# Mutating a minibinder against an archaeal Mut7-C RNase domain protein

The binder covers a mixed surface of an archaeal Mut7-C RNase domain-containing protein, where aromatic and aliphatic side chains lie among lysines and arginines. The 69-residue starting design meets it mainly through its first and third helices. All structures and outcomes here are computed predictions for the interface, not measurements.

Target: MDMDKKPPSFVVDSMLGKLARWLRILGFDTLYFRDVEDEELLKISEEGGRYLLTRDRELYHRASPRGVLISEMGLDGQLKEVALALSLYKYDLPTRCPLCNTVLRRAERESVRGAVPEGTLEHYREYYICPGCGKIYWHGSHWGGIVRRAEEAGFNTQSLTEDDEE

Starting design: QEESEEEFEKEFEKLMEKFDEESESELLEEFIELMVNFLNRTGKKSKKAFNFALAMYADFKEFMEILRD

The two are predicted to dock like this:
């Protein structure tokens, strides 16, 4: 019951893949599977101590006390529901790869040459790489919108913008 | 040209707020419109303007591939 020191981790219903990817960007350890049965989701939740995010009321009740019912249809509302339900504003976490859930590492600009578009390299300085899948990310023009939506939903985004400003 | 780039980036952020309300094709059409308007304002022969537009297109594609279903 006490939130203490460890941030919440998640397993997410197949219908909520977009939410799962956003939670990963916000730094939360989030498991997502497209073709997993309800019983397996419940097992993952219980054995991993993970909150189960779902739109299905029956699954929500079965996952008690770790179920979180997601009733909003749009992403902004869904983010707000999760943030409120678990007081996620308390956590300021390094971004995870939205595709594979591994914490991103900073990458040197010159080390990513050839792997990102040249126009991007001319315009941006900060790069990140997923050690799990090798995908490279950067804080482009799309990043400001991501940060603003997360802030409006009630997340702490300080770590998402610190390196950009320096 | 820097003021035009800032204006584009603000418009792009607003477009990204619509990503779960519109189809991928609708978002792409709006993004193309932003790019065309930017290039018209900054002179179509400017190498810097084209490189900026290409960087913004890469940002758009990255967003659509990763953060949109």
């Amino acid at each position: 019951m006490d939130m203490d020191k460890k941030p919440p981790s998640f397993v997410v219903d197949s219908m909520l893949g977009k939410l799962a990817r956003w939670l990963r960007i916000l730094g939360f350890d989030t498991l997502y599977f497209r073709d997993v049965e309800d019983e397996e989701l419940l097992k993952i939740s219980e054995e991993g101590g993970r909150y189960l995010l779902t739109r299905d009321r029956e699954l929500y009740h079965r996952a008690s006390p770790r179920g979180v019912l997601i009733s909003e249809m749009g992403l902004d509302g869904q983010l707000k529901e999760v943030a409120l339900a678990l007081s996620l504003y308390k956590y300021d976490l390094p971004t995870r790869c939205p595709l594979c859930n591994t914490v991103l590492r900073r990458a040197e600009r010159e080390s990513v040459r050839g792997a990102v578009p040249e126009g991007t390299l001319e315009h941006y300085r900060e790069y990140y790489i997923c050690p799990g899948c090798g995908k490279i990310y950067w804080h482009g023009s799309h990043w400001g919108g991501i940060v603003r939506r997360a802030e409006e939903a009630g997340f702490n985004t300080q770590s998402l913008t610190e390196d950009d400003e320096e | 040209q820097e003021e035009s780039e800032e204006e584009f980036e603000k418009e792009f952020e607003k477009l990204m707020e619509k990503f779960d309300e519109e189809s991928e094709s609708e978002l792409l059409e709006e993004f193309i419109e932003l790019m065309v308007n930017f290039l018209n304002r900054t002179g179509k022969k400017s190498k810097k303007a084209f490189n900026f537009a290409l960087a913004m297109y890469a940002d758009f594609k990255e967003f659509m591939e990763i953060l949109r279903d």

Each design is built on, and compared with, the best design so far. Mutated residues belong to the binder, and their contact partners to the target.

## Asn51→Glu + Asp69→Asn

Asn51, in helix 3, hydrogen-bonds to Glu122, and the terminal Asp69 forms a salt bridge with Arg21. With both mutations, the design is expected to bind about as well as before. Glu51 sits against the like-charged Glu122 and Asn69 only grazes Arg21, suggesting that neither original contact is essential.

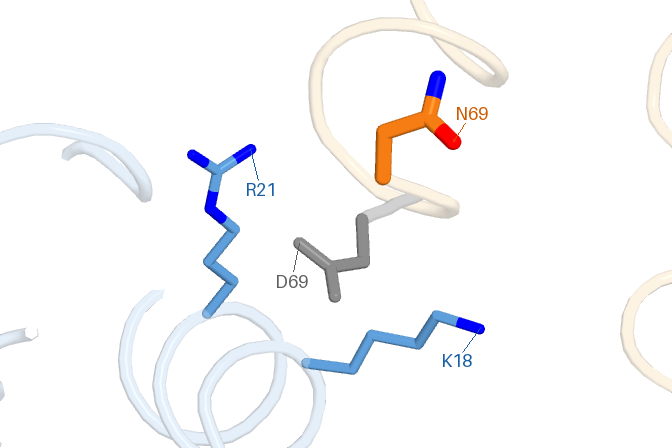
Asp69→Asn near Lys18 and Arg21, with the old side chain gray, the new one orange and target residues blue. Here and below, any dashes link polar atoms that lie close in one sampled model; some don't hold up in repeat predictions, and the text doesn't count them.

## Ala55→Glu

Ala55, in helix 3, lightly brushes Gly119, Thr120 and His123. The mutant is expected to be a weaker binder. It has no reliable pose, perhaps because this spot cannot accommodate a long, charged side chain.

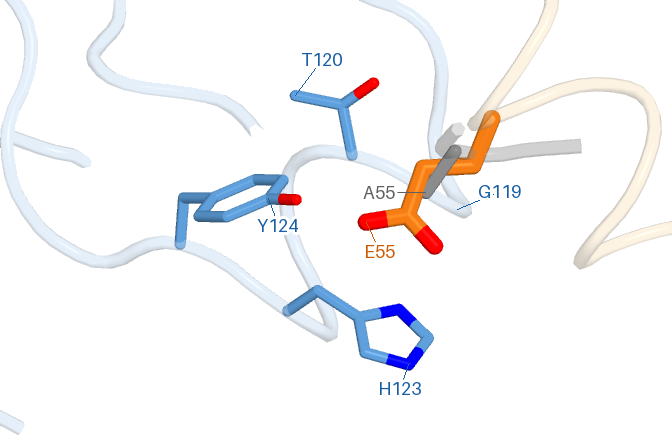
Ala55→Glu beside the target's Gly119, Thr120, His123 and Tyr124.

## Glu62→Gln

Glu62, in helix 3, forms a salt bridge with Lys135. Its amide counterpart is expected to make a stronger binder and is carried forward. Gln62 hydrogen-bonds to the backbone of Ile136 and Trp138 and packs against Tyr137, Trp138 and His142. An amide can both donate and accept hydrogen bonds, which probably suits this exposed backbone better than a carboxylate does.

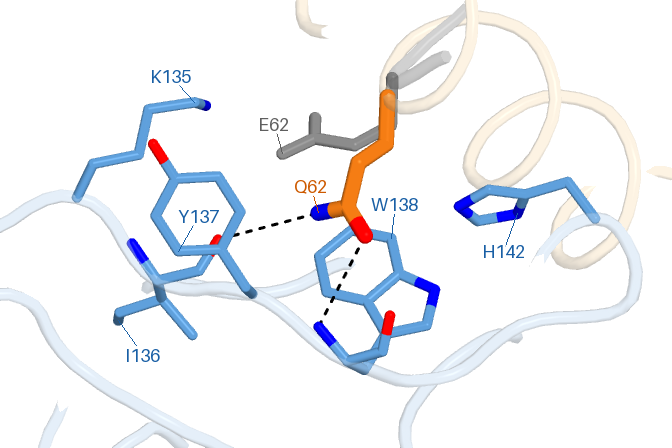
Glu62→Gln with the target's Lys135, Ile136, Tyr137, Trp138 and His142.

## Phe52→Thr + Gln62→Tyr

Phe52, in helix 3, rests on His123, while Gln62 holds the backbone of Ile136 and Trp138. A much weaker binder is expected from this pair. No dependable pose emerges, and the cause could be the lost ring, the lost amide or the bulk of tyrosine.

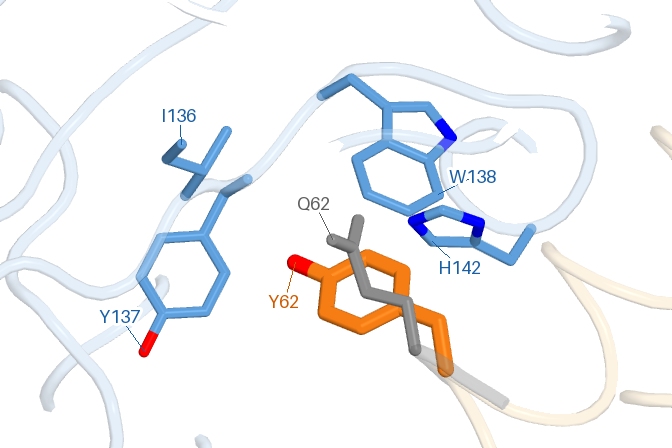
Gln62→Tyr with the target's Ile136, Tyr137, Trp138 and His142.

## Phe12→Glu + Asp69→Asn

Phe12, in helix 1, packs on Ser141, and Asp69 now lies against Lys18. Predicted binding is essentially unchanged. Both new residues make only glancing contacts, and the binder's Glu13 loses its salt bridge to Arg148, so these interactions appear peripheral.

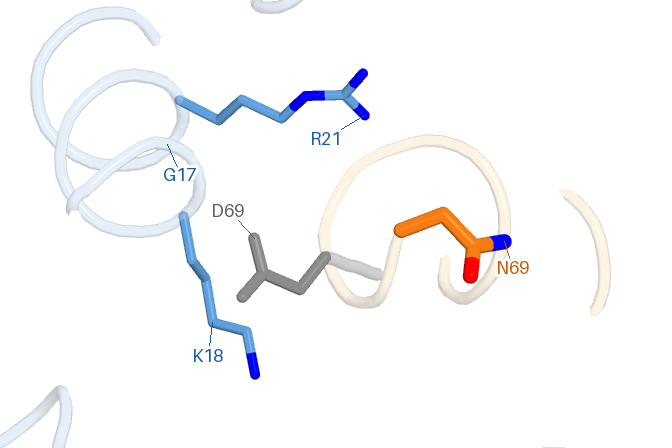
Asp69→Asn near the target's Gly17, Lys18 and Arg21.

## Asp69→Glu

Asp69, resting on Lys18, is lengthened by one carbon. The result is expected to be neither a stronger nor a weaker binder. Glu69 forms salt bridges with Arg21 and Arg34, but charge pairs at a chain end may be too mobile and exposed to add much.

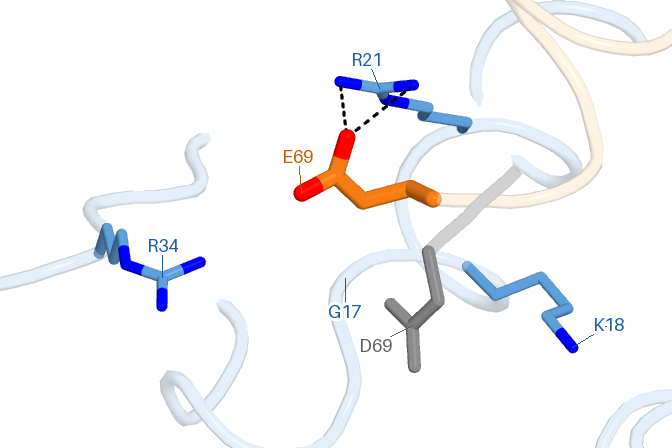
Asp69→Glu with the target's Gly17, Lys18, Arg21 and Arg34.

## Phe19→Asp + Phe52→Glu

Phe19, in helix 1, packs against Lys18, Leu75 and Arg149, and Phe52 against His123. This design is expected to be a far weaker binder. Its placement is uncertain, plausibly because acids cannot replace the rings' nonpolar packing, though the two mutations cannot be judged separately.

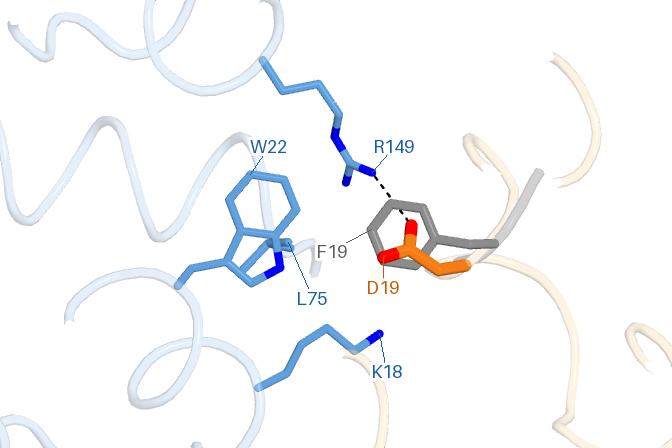
Phe19→Asp with the target's Lys18, Trp22, Leu75 and Arg149.

## Asp20→Ile + Leu67→Glu

Asp20, in helix 1, forms salt bridges with Lys18 and Arg149, while Leu67, in helix 3, touches Trp22. Together the mutations are expected to give a weaker binder. Ile20 packs on Gly145 and Arg149, and Glu67 pairs with Lys18 and hydrogen-bonds to Trp22. The binder's Phe19 leaves Leu75 and Arg149, and the new contacts apparently fail to repay the lost packing and salt bridges.

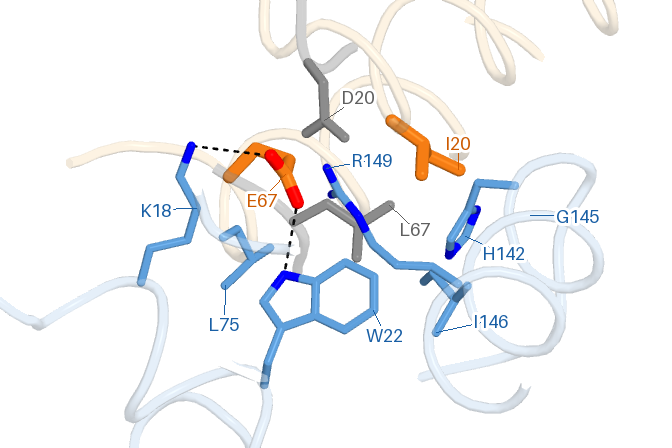
Asp20→Ile + Leu67→Glu, with the old binder laid onto the new pose, near the target's Lys18, Trp22, Leu75 and Arg149.

## Glu65→Trp

Glu65, in helix 3, forms a salt bridge with Lys135. With tryptophan here, the binder is expected to be weaker. The ring packs on Leu99, Lys135 and Tyr137, but that seems to be worth less than the charge pair it replaces.

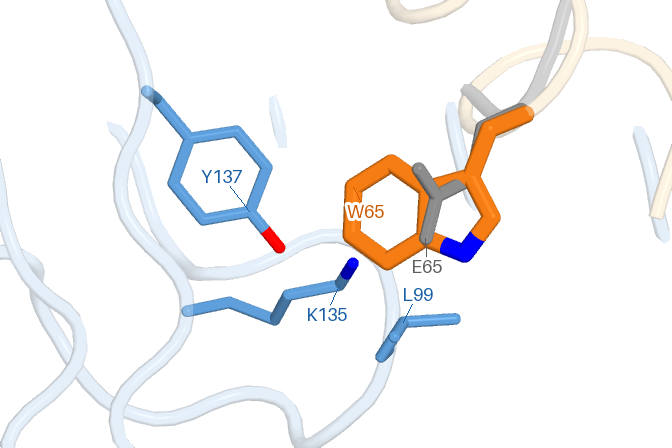
Glu65→Trp with the target's Leu99, Lys135 and Tyr137.

## Asp69→Gly

This mutation removes the terminal side chain that lies against Lys18. Expected binding stays level. Gly69 scarcely reaches Arg21, again suggesting that this position contributes little.

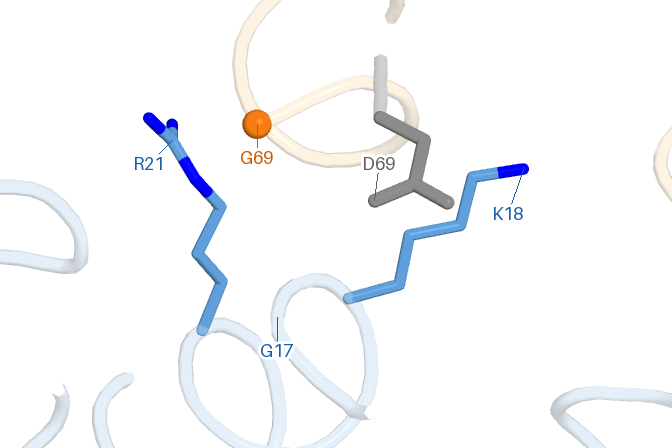
Asp69→Gly near the target's Gly17, Lys18 and Arg21.

## Phe63→Thr

Phe63, in helix 3, packs on His142. The mutant is expected to be a comparable binder. Thr63 still touches His142, as the binder's Phe12 now does too, which may offset the smaller side chain.

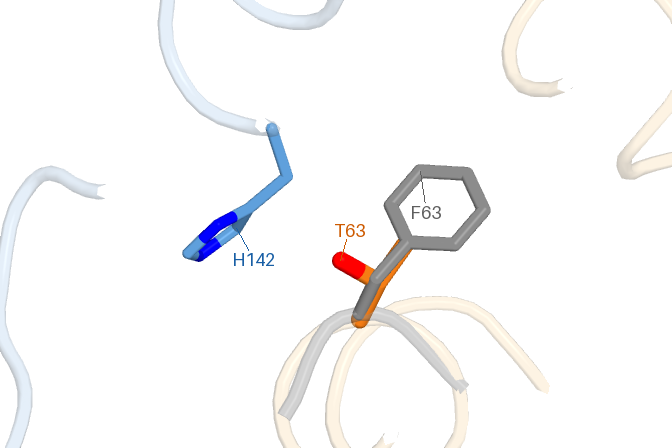
Phe63→Thr beside the target's His142.

## Ala58→Leu

Ala58, in helix 3, sits against Trp138. Leucine is expected to make a much weaker binder. The complex cannot be placed with confidence, probably because there is room here for little more than a methyl group.

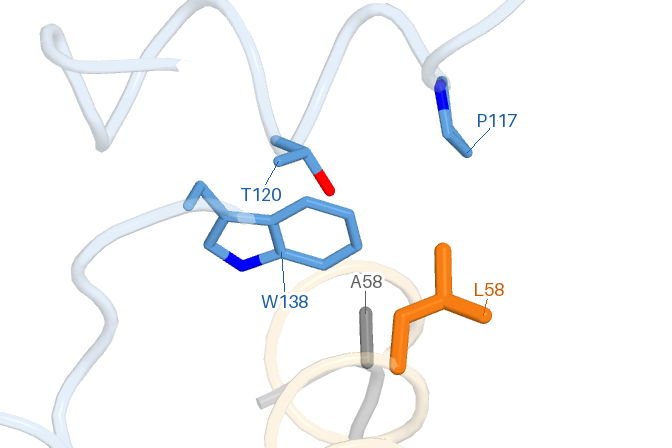
Ala58→Leu with the target's Pro117, Thr120 and Trp138.

## Arg68→Gly

Arg68, in the terminal loop, hydrogen-bonds to Arg21 through its backbone. No appreciable change in binding is expected. Glycine keeps that bond, so the side chain seems dispensable.

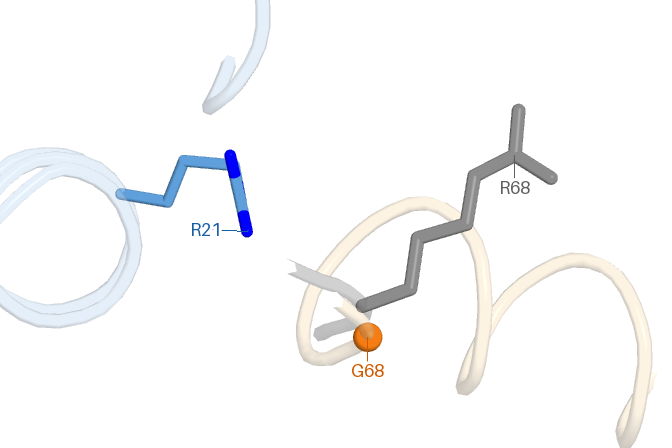
Arg68→Gly beside the target's Arg21.

## Leu67→Phe

Leu67 packs on Trp22 alone. The phenylalanine variant is expected to be a stronger binder and becomes the best design so far. Phe67 spans Arg21, Trp22 and Ile25, and the binder's Phe19 also meets Trp22. The larger ring likely fills this mostly nonpolar patch more completely.

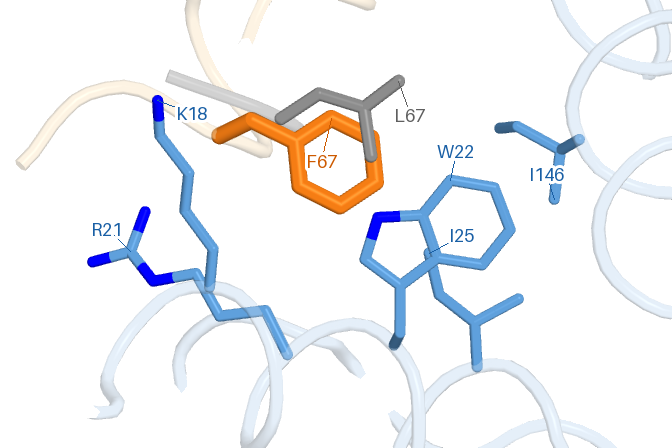
Leu67→Phe with the target's Lys18, Arg21, Trp22, Ile25 and Ile146.

## Ala55→Val + Ile66→Met

Ala55 now rests on His123, while Ile66, in helix 3, packs on Pro98 and Tyr137 and makes a backbone hydrogen bond to Arg21. The pair is expected to yield a stronger binder, and both mutations are kept. Val55 reaches Gly119, His123 and Tyr124, and Met66 adds Ile25 to the existing contacts. Better nonpolar filling is the likely reason, although either mutation could account for it.

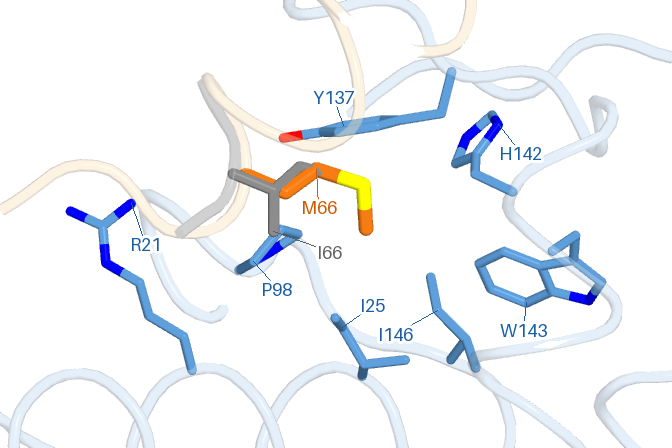
Ile66→Met near the target's Arg21, Ile25, Pro98 and Tyr137.

## Phe12→Glu

Phe12 now packs on both Ser141 and His142. The design is expected to be about as strong a binder as its parent. Glu12 hydrogen-bonds to His142 and still lies against it, so a ring appears unnecessary here.

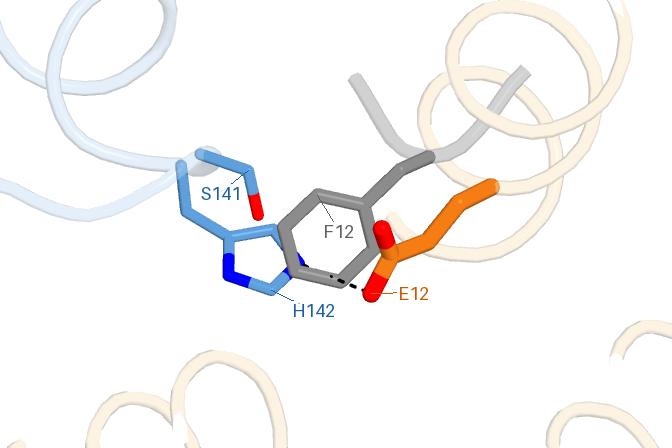
Phe12→Glu with the target's Ser141 and His142.

## Arg68→Tyr

Arg68 still contacts Arg21 through its backbone. Tyrosine leaves predicted binding much the same. It packs on Lys18 and hydrogen-bonds to it, but contacts from this loop again seem to matter little.

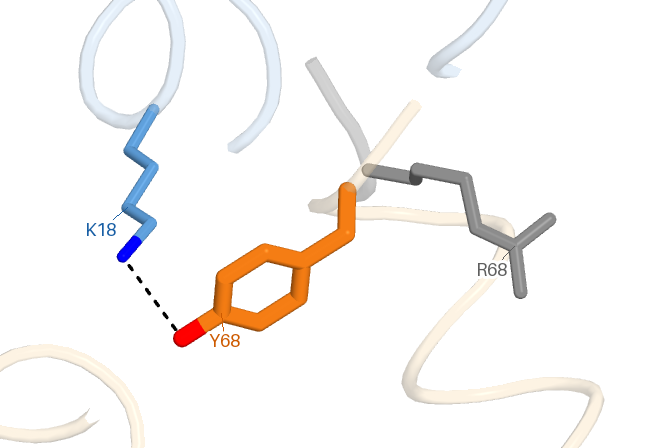
Arg68→Tyr beside the target's Lys18.

## The final design and the target's preferences

The best design overall carries Ala55→Val + Glu62→Gln + Ile66→Met + Leu67→Phe. It has a confidently predicted interface and is expected to be a far stronger binder than the starting design.

Final design: QEESEEEFEKEFEKLMEKFDEESESELLEEFIELMVNFLNRTGKKSKKAFNFALVMYADFKQFMEMFRD

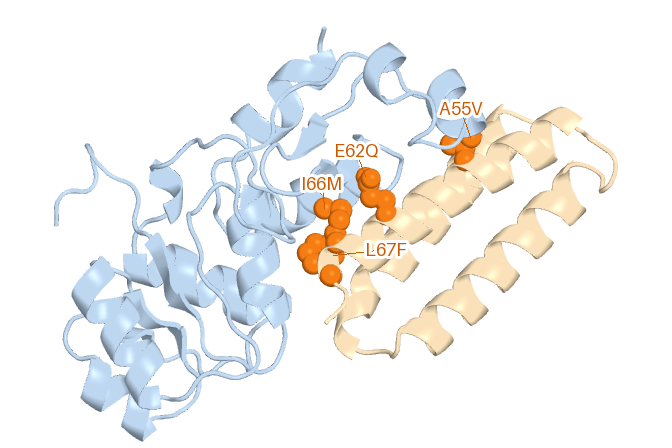
The final complex, with the target pale blue, the binder pale orange and side chains that differ from the start as orange spheres.

The predictions favor an interface carried by binder helix 3. They prefer an amide at position 62 for the target backbone at Ile136 and Trp138, an aromatic ring at 67 over the target's Trp22 and Ile25, a small residue at 58 and an acid at 65 facing the target's Lys135. Valine at 55 and methionine at 66 are favored as a pair. The binder's Asp59, never mutated, hydrogen-bonds to the target's Tyr124, Trp138 and Ser141. The binder's Phe19, Asp20 and Phe52 seem worth keeping, though each was changed only alongside another residue.

The predictions disfavor bulk at binder position 58, tryptophan at 65 and acids in place of nonpolar packing, most directly at 55. Positions 12, 51, 63, 68 and 69 tolerate the substitutions tried, and extra contacts at the binder's tail bring no predicted gain.